# Reading a Toxin's Binding Face, One Mutation at a Time

A tryptophan near the start of the target's chain sits on a strand, with a tyrosine and a histidine from nearby helices close by. Around this aromatic cluster lie nonpolar helix residues, then a rim rich in charge. The target is a type II toxin-antitoxin system RelE/ParE family toxin from Sphingomonadaceae, a kind of protein normally held in check by a partner antitoxin. The binder is a 90-residue helical minibinder.

Every structure and every binding outcome described here is calculated, and none has been measured in a laboratory.

Target sequence: MRRVVWSERARADYLAAIRYFADDDPDAAERVGRAIHRTGEQLGEFSTGHPGRIIGTYEKSVQRFPYIIAYTLADNGRTVAILRVIHTSRDWREDESPG

Starting binder sequence: EKRRRRKRGRFFLRRILRAFFSEAVKNGPPKSLDELIEEFKEFLKDRGITISERDRKFVRVILRIFYFFFVEQGVSDPKEVVEAVLELLD

This is the structural model for those sequences.
């Protein structure tokens, strides 16, 4: 089992994801927070993510929510270092054609 | 109006949570999120404070985040954790 650590930026991303829901739907805020946290913890058991957009990183989708956890493996695979929590629609886009 | 009432309620809620976290930090980390939640409920009861059902749900979110960073992730400065979670009330 790998140690899971969250970078300072990943913690800020986590707060921002929860904040997005918190005003209008506190129950959804709790659900998304739990889903993000659980997904990160599960990476400690099995690194099931796909190679990420940045070389040397991996990405794992958060089930039922449009978020991806970006991470790397450190300490010879003994540590999952979570780098970002990214909203798939708000935080990046596919190439936008002039149009 | 709804926006005005929510802003006013958040100011009050921020003050309550700041006071609570100040005491919780002195007592050391709780053993579980459920224990932290019960501590908050007792804090309100001891002071005769009532909050709305919506605010209770919001507090639960705040307490989960505090527990995650302070207890599970072991962030070394608990006051920075408190200020970060209270920003959710802005």
């Amino acid at each position: 089992m790998r140690r899971v650590v969250w970078s300072e930026r990943a913690r800020a991303d986590y707060l921002a994801a929860i904040r997005y829901f918190a005003d209008d739907d506190p129950d959804a805020a709790e659900r998304v927070g739990r889903a993000i946290h659980r997904t990160g913890e599960q990476l400690g058991e099995f690194s099931t993510g796909h190679p990420g957009r940045i070389i040397g990183t991996y990405e794992k989708s958060v089930q039922r929510f449009p978020y991806i956890i970006a991470y790397t493996l450190a300490d010879n695979g003994r540590t999952v270092a979570i780098l970002r929590v990214i909203h798939t629609s708000r935080d990046w886009r596919e190439d936008e054609s002039p149009g | 109006e709804k926006r005005r009432r929510r802003k006013r309620g958040r100011f009050f809620l921020r003050r309550i949570l700041r006071a609570f976290f100040s005491e919780a930090v002195k007592n050391g980390p709780p053993k579980s999120l459920d224990e932290l939640i019960e501590e908050f409920k007792e804090f309100l009861k001891d002071r005769g404070i009532t909050i709305s059902e919506r605010d209770r749900k919001f507090v639960r979110v705040i307490l989960r985040i505090f527990y995650f960073f302070f207890v599970e992730q072991g962030v070394s400065d608990p006051k920075e954790v408190v200020e970060a979670v209270l920003e959710l009330l802005d």

## Helix 3 over the W6 cluster

In the starting design, binder helix 3 carries most of the interface. F68 packs against the target's W6, Y14 and H37, while neighboring F69 covers R11, Y14 and L15.

The first variant is F68→N + F69→I + Q73→G. It alters both phenylalanines and Q73, which also packs on W6. Computed binding goes down, and the running best remains the starting design. The model finds no reliable placement for the new side chains. One likely reason is that N68 puts a polar group where a nonpolar ring met an aromatic cluster.

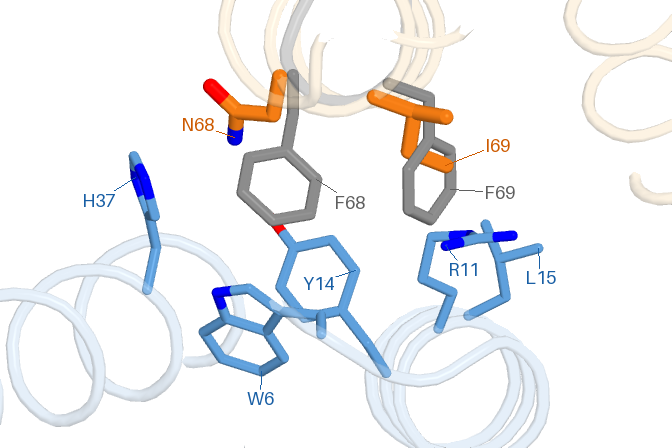
F68→N and F69→I, laid onto the earlier design's pose, near target residues W6, R11, Y14, L15 and H37, with old side chains gray, new ones orange and the target's blue. Here and below, any dashes link polar atoms that lie close in one sampled model; only those that persist from model to model count as bonds in the text.

Next comes F58→R + L88→A. F58, on helix 3, packs on the target's A22; L88, on helix 4, packs on L15 and R19. This variant is less likely to bind, by the model, so it is not carried forward. Its new contacts cannot be read with confidence. R58 may suit the spot poorly because it brings charge and bulk to small, nonpolar A22.

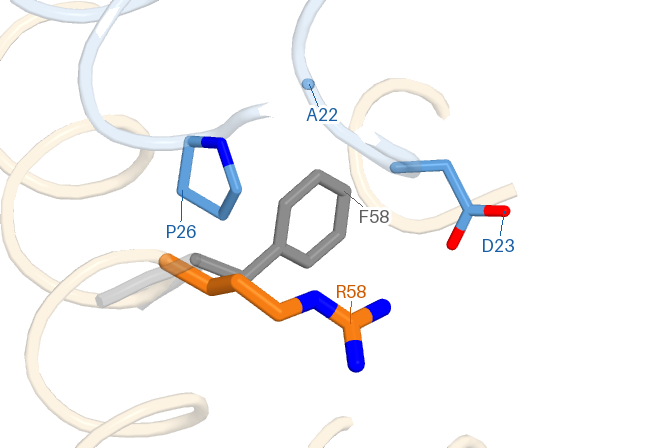
F58→R near target residues A22, D23 and P26.

The variant T50→E + F69→I + E72→K starts from the same design. T50 lies in a loop without steady target contact, F69 covers R11, Y14 and L15, and E72 hydrogen-bonds to H37. Predicted affinity is lower, and the running best stands. The new side chains again have no dependable position. I69 is nonpolar but lacks an aromatic ring, which may matter here.

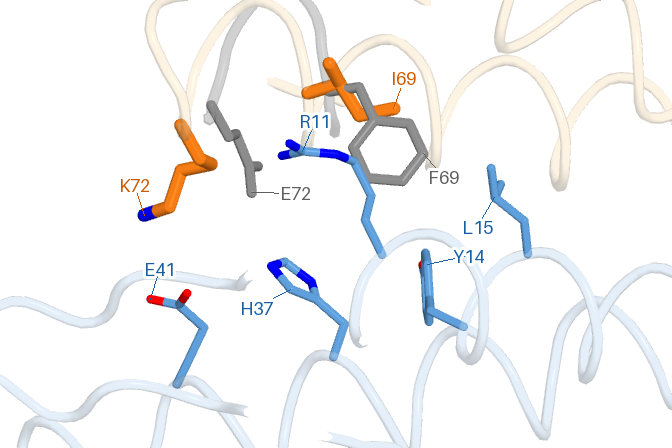
F69→I and E72→K near target residues R11, Y14, L15, H37 and E41.

In K57→N + Q73→E + E87→I, K57 packs on the target's P26 and forms a salt bridge with D27, Q73 packs on W6, and E87 hydrogen-bonds to R19 through its own backbone. Computed binding goes down; the starting design is kept. No new contact is clear. E73 would set a negative charge against largely nonpolar W6, a possible part of the cost.

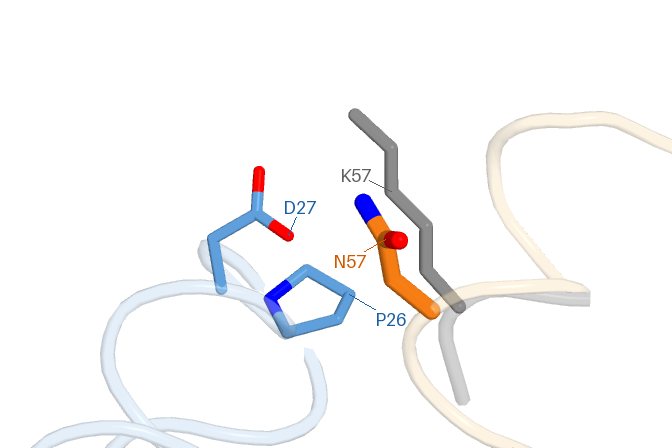
K57→N, laid onto the earlier design's pose, near target residues P26 and D27.

## Helix 4 beside R19

The variant G9→E + E87→T + D90→N mostly concerns the end of the binder. G9, on helix 1, has no steady target contact. E87 makes its backbone hydrogen bond to R19, and D90 only grazes that residue. Computed binding goes up by a large margin, and all three mutations join the running best. T87 hydrogen-bonds to R19, while E9 and N90 touch nothing steadily. Elsewhere, Q73 gains hydrogen bonds to the backbone of V4 and W6, and R54 now packs on P26. These contacts may help, but nothing shows which mutation brings them.

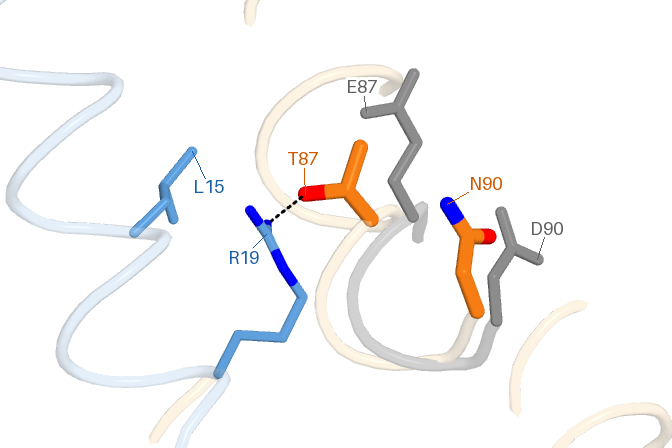
E87→T and D90→N near target residues L15 and R19.

## The length of helix 3, from D23 to W6

Now R54→E + F69→V + E80→K is made on that design. R54 hydrogen-bonds to the backbone of D23 and packs on P26, F69 covers R11, Y14 and L15, and E80 lies near the target's like-charged E8. Predicted affinity is far lower, so the running best is unchanged. The replacements have no settled pose. A plausible factor is E54, whose negative charge would face acidic D23.

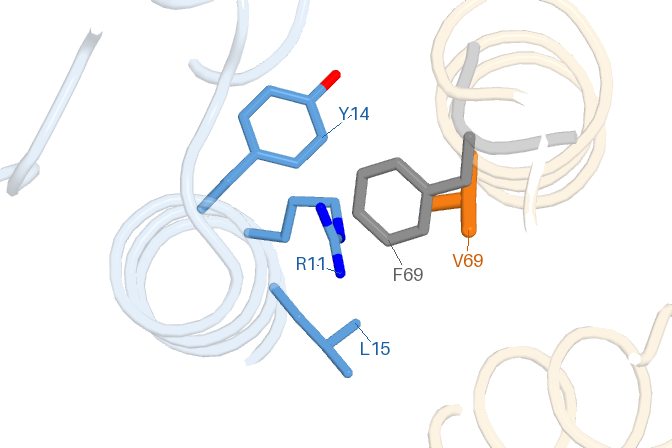
F69→V near target residues R11, Y14 and L15.

R54→K + F68→V touches R54 again, along with F68 and its contacts to W6, Y14 and H37. By the model, this variant is much less likely to bind, and it is set aside. K54 still packs on P26 but loses the hydrogen bond to D23. V68 reaches only H37, probably because valine is too small to span the cluster.

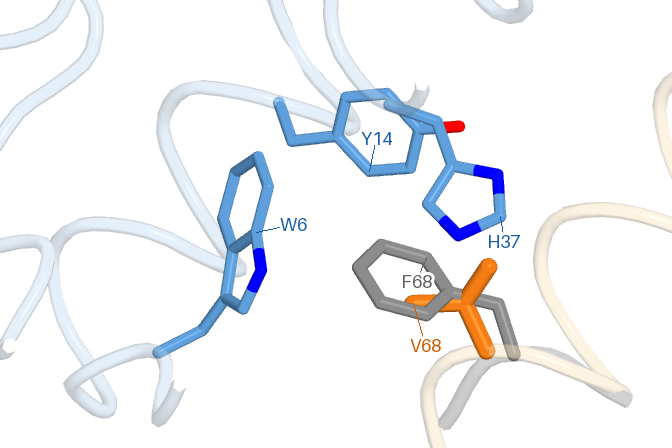
F68→V near target residues W6, Y14 and H37.

With F69→L + Q73→H, the old F69 packs on R11, Y14 and L15, while Q73 packs on V5 and W6 and bonds to the backbone of V4 and W6. Computed binding falls sharply, and the running best holds. Neither new side chain is placed with confidence. L69 keeps nonpolar character but loses the ring, which may contribute.

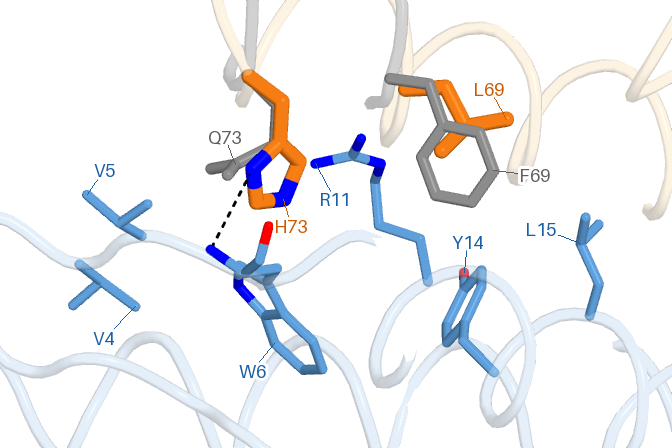
Q73→H and F69→L near target residues V4, V5, W6, R11, Y14 and L15.

The variant F58→L + F68→M changes two phenylalanines: F58 packs on A22, and F68 on W6, Y14 and H37. Predicted affinity is higher, and both mutations are carried forward. L58 still packs on A22, and M68 keeps all three of its partners. Methionine's long, nonpolar side chain plausibly lets it cover the cluster without a ring.

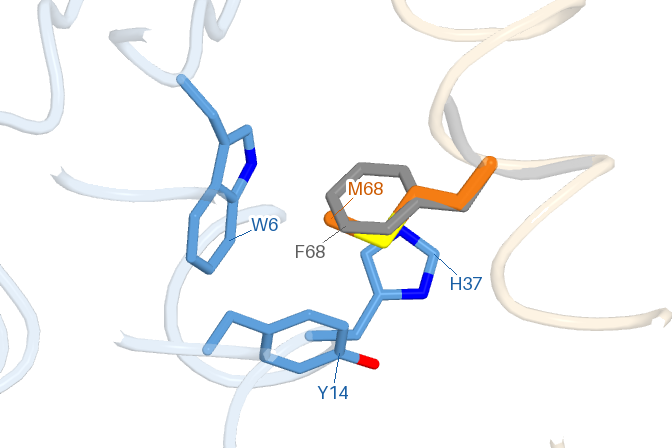
F68→M near target residues W6, Y14 and H37.

## The P26 corner and the L15 groove

K57→P + I65→A + L88→I spans two areas. K57 packs on D27 and forms a salt bridge with it, I65 packs on Y14, L15 and I18, and L88 packs on L15, I18 and R19. The variant is more likely to bind, by the model, and becomes the running best. P57 packs on P26, D27 and E30; A65 makes only light contact with Y14 and L15; I88 keeps L15 and I18. R60 gains a salt bridge with E30, though R6 loses its own with D24. Nonpolar P57 may suit P26, but the three mutations are not separated.

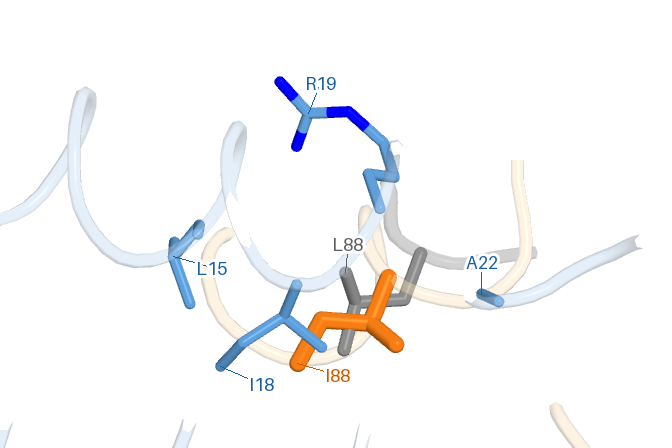
L88→I near target residues L15, I18, R19 and A22.

## The E30 and H37 side

In V61→I + E72→Q, V61 packs on I18 and E30, while E72 hydrogen-bonds to H37 but lies near like-charged E41. Computed binding stays about level, so the running best is retained. I61 adds contact with G33, and Q72 hydrogen-bonds to both H37 and E41. Both positions keep their old partners, which fits the small effect.

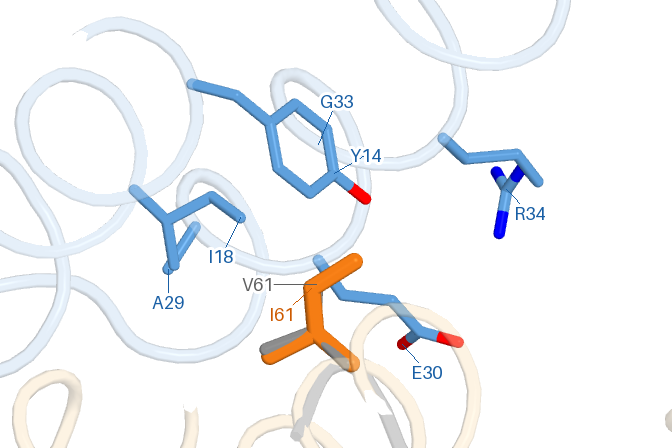
V61→I near target residues Y14, I18, A29, E30, G33 and R34.

R10→W + P57→A pairs helix 1 with helix 3. R10 hydrogen-bonds to the backbone of A22 and forms a salt bridge with D23; P57 packs on P26, D27 and E30. Predicted affinity barely moves, and neither mutation is adopted. W10 packs on A22 and D23, and A57 keeps only P26. The large surface of W10 may offset the lost salt bridge.

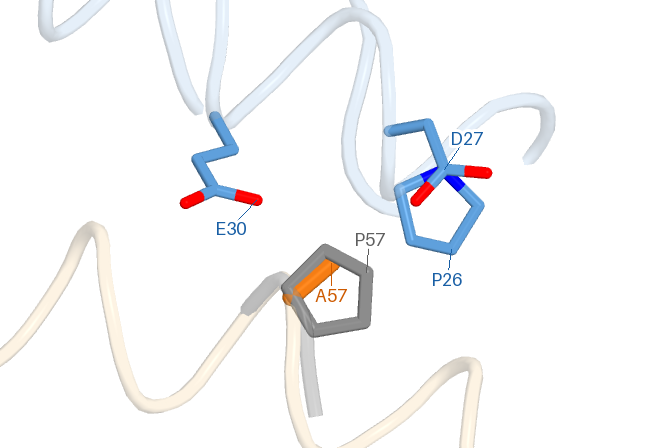
P57→A near target residues P26, D27 and E30.

The variant R64→M + F69→I + E72→K alters R64, which packs on R34 and H37 and hydrogen-bonds to H37 despite lying near like-charged R34. It also alters F69, over R11, Y14 and L15, and E72, bonded to H37 near E41. Computed binding goes down, and the running best stays. Yet M64 packs on E30, G33 and R34, I69 keeps all three partners, and K72 gains a salt bridge with E41. These local contacts do not explain the drop; the missing ring at 69 is one possibility.

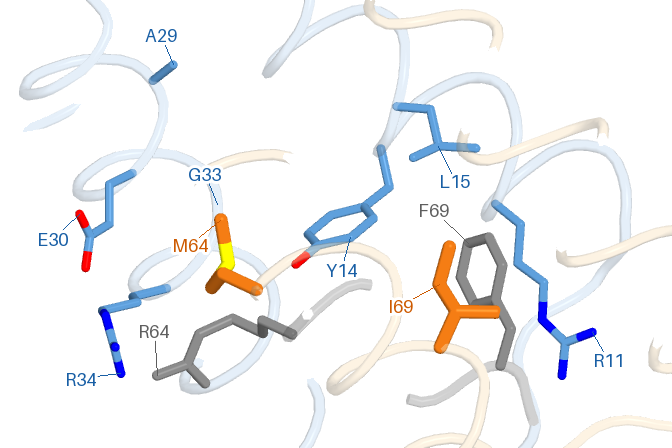
R64→M and F69→I near target residues R11, Y14, L15, A29, E30, G33 and R34.

## The D23 edge and back along helix 3

R10→K + R54→F + T87→A changes three polar contacts: R10 with A22 and D23, R54 with D23 and P26, and T87 with R19. By the model, binding is about as likely as before, and the running best is kept. K10 retains the salt bridge with D23, F54 packs on P26, and A87 scarcely meets R19. Keeping positive charge at position 10 may help to hold the level.

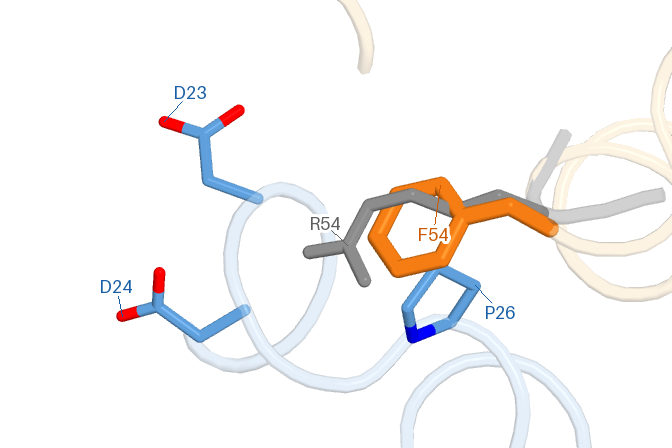
R54→F near target residues D23, D24 and P26.

In E23→Q + R54→Y + R64→M, E23 has no steady target contact, R54 bonds to D23 and packs on P26, and R64 meets R34 and H37. Predicted affinity is essentially unchanged; the running best does not move. Y54 hydrogen-bonds to the backbone of D23 and D24 and packs on P26, while M64 packs on G33 and R34. Tyrosine offers both a polar group and a ring, which fits this result.

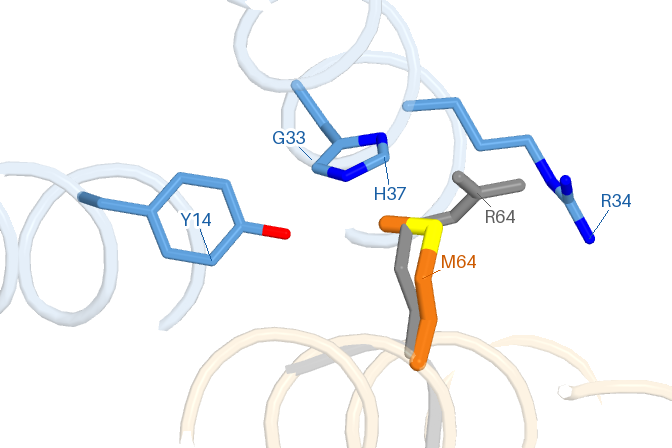
R64→M near target residues Y14, G33, R34 and H37.

R54→Q + F69→M + I88→P alters R54 at D23 and P26, F69 at R11, Y14 and L15, and I88 at L15 and I18. Computed binding goes down, leaving the running best as it was. Q54 barely meets P26, M69 loses Y14, and P88 gives up L15 and I18 for a faint touch on R19. Reduced nonpolar contact is a likely reason, though it cannot be pinned to one mutation.

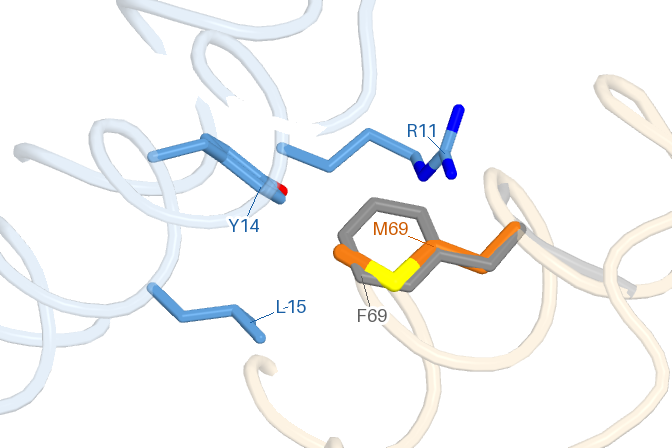
F69→M near target residues R11, Y14 and L15.

## The design that leads

The overall best is the running best set by K57→P + I65→A + L88→I. It also carries G9→E, F58→L, F68→M, E87→T and D90→N, and its predicted affinity is far higher than the starting design's.

Final binder sequence: EKRRRRKRERFFLRRILRAFFSEAVKNGPPKSLDELIEEFKEFLKDRGITISERDRPLVRVILRAFYMFFVEQGVSDPKEVVEAVLTILN

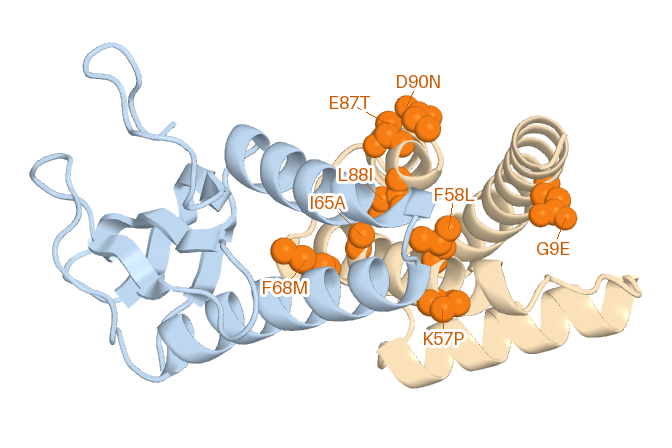
The whole final complex, with the target pale blue, the binder pale orange, and side chains that differ from the start shown as orange spheres.

## What this target wants from a binder

The predictions favor a nonpolar helix 3 face over W6, Y14 and L15. Position 68 wants a long, nonpolar side chain: methionine is carried forward, while asparagine and valine appear only in weaker variants. Position 69 favors phenylalanine, since every variant replacing it scores lower, though always alongside other mutations. Q73 looks worth keeping for its bonds to the strand backbone, with the same doubt.

Near P26, compact nonpolar residues suit position 57, and leucine suits 58. Position 54 tolerates arginine, tyrosine or phenylalanine; an acid there is best avoided beside D23. Position 10 accepts a positive charge or a broad aromatic. R60 pairs with E30, and position 72 can meet H37 as glutamate or glutamine.

On helix 4, threonine at 87 and isoleucine at 88 serve R19, L15 and I18, while alanine or proline at 88 appears only in weaker variants. Broadly, the model favors nonpolar reach at the center, positive charge toward the acidic rim, and no polar or undersized side chains against W6.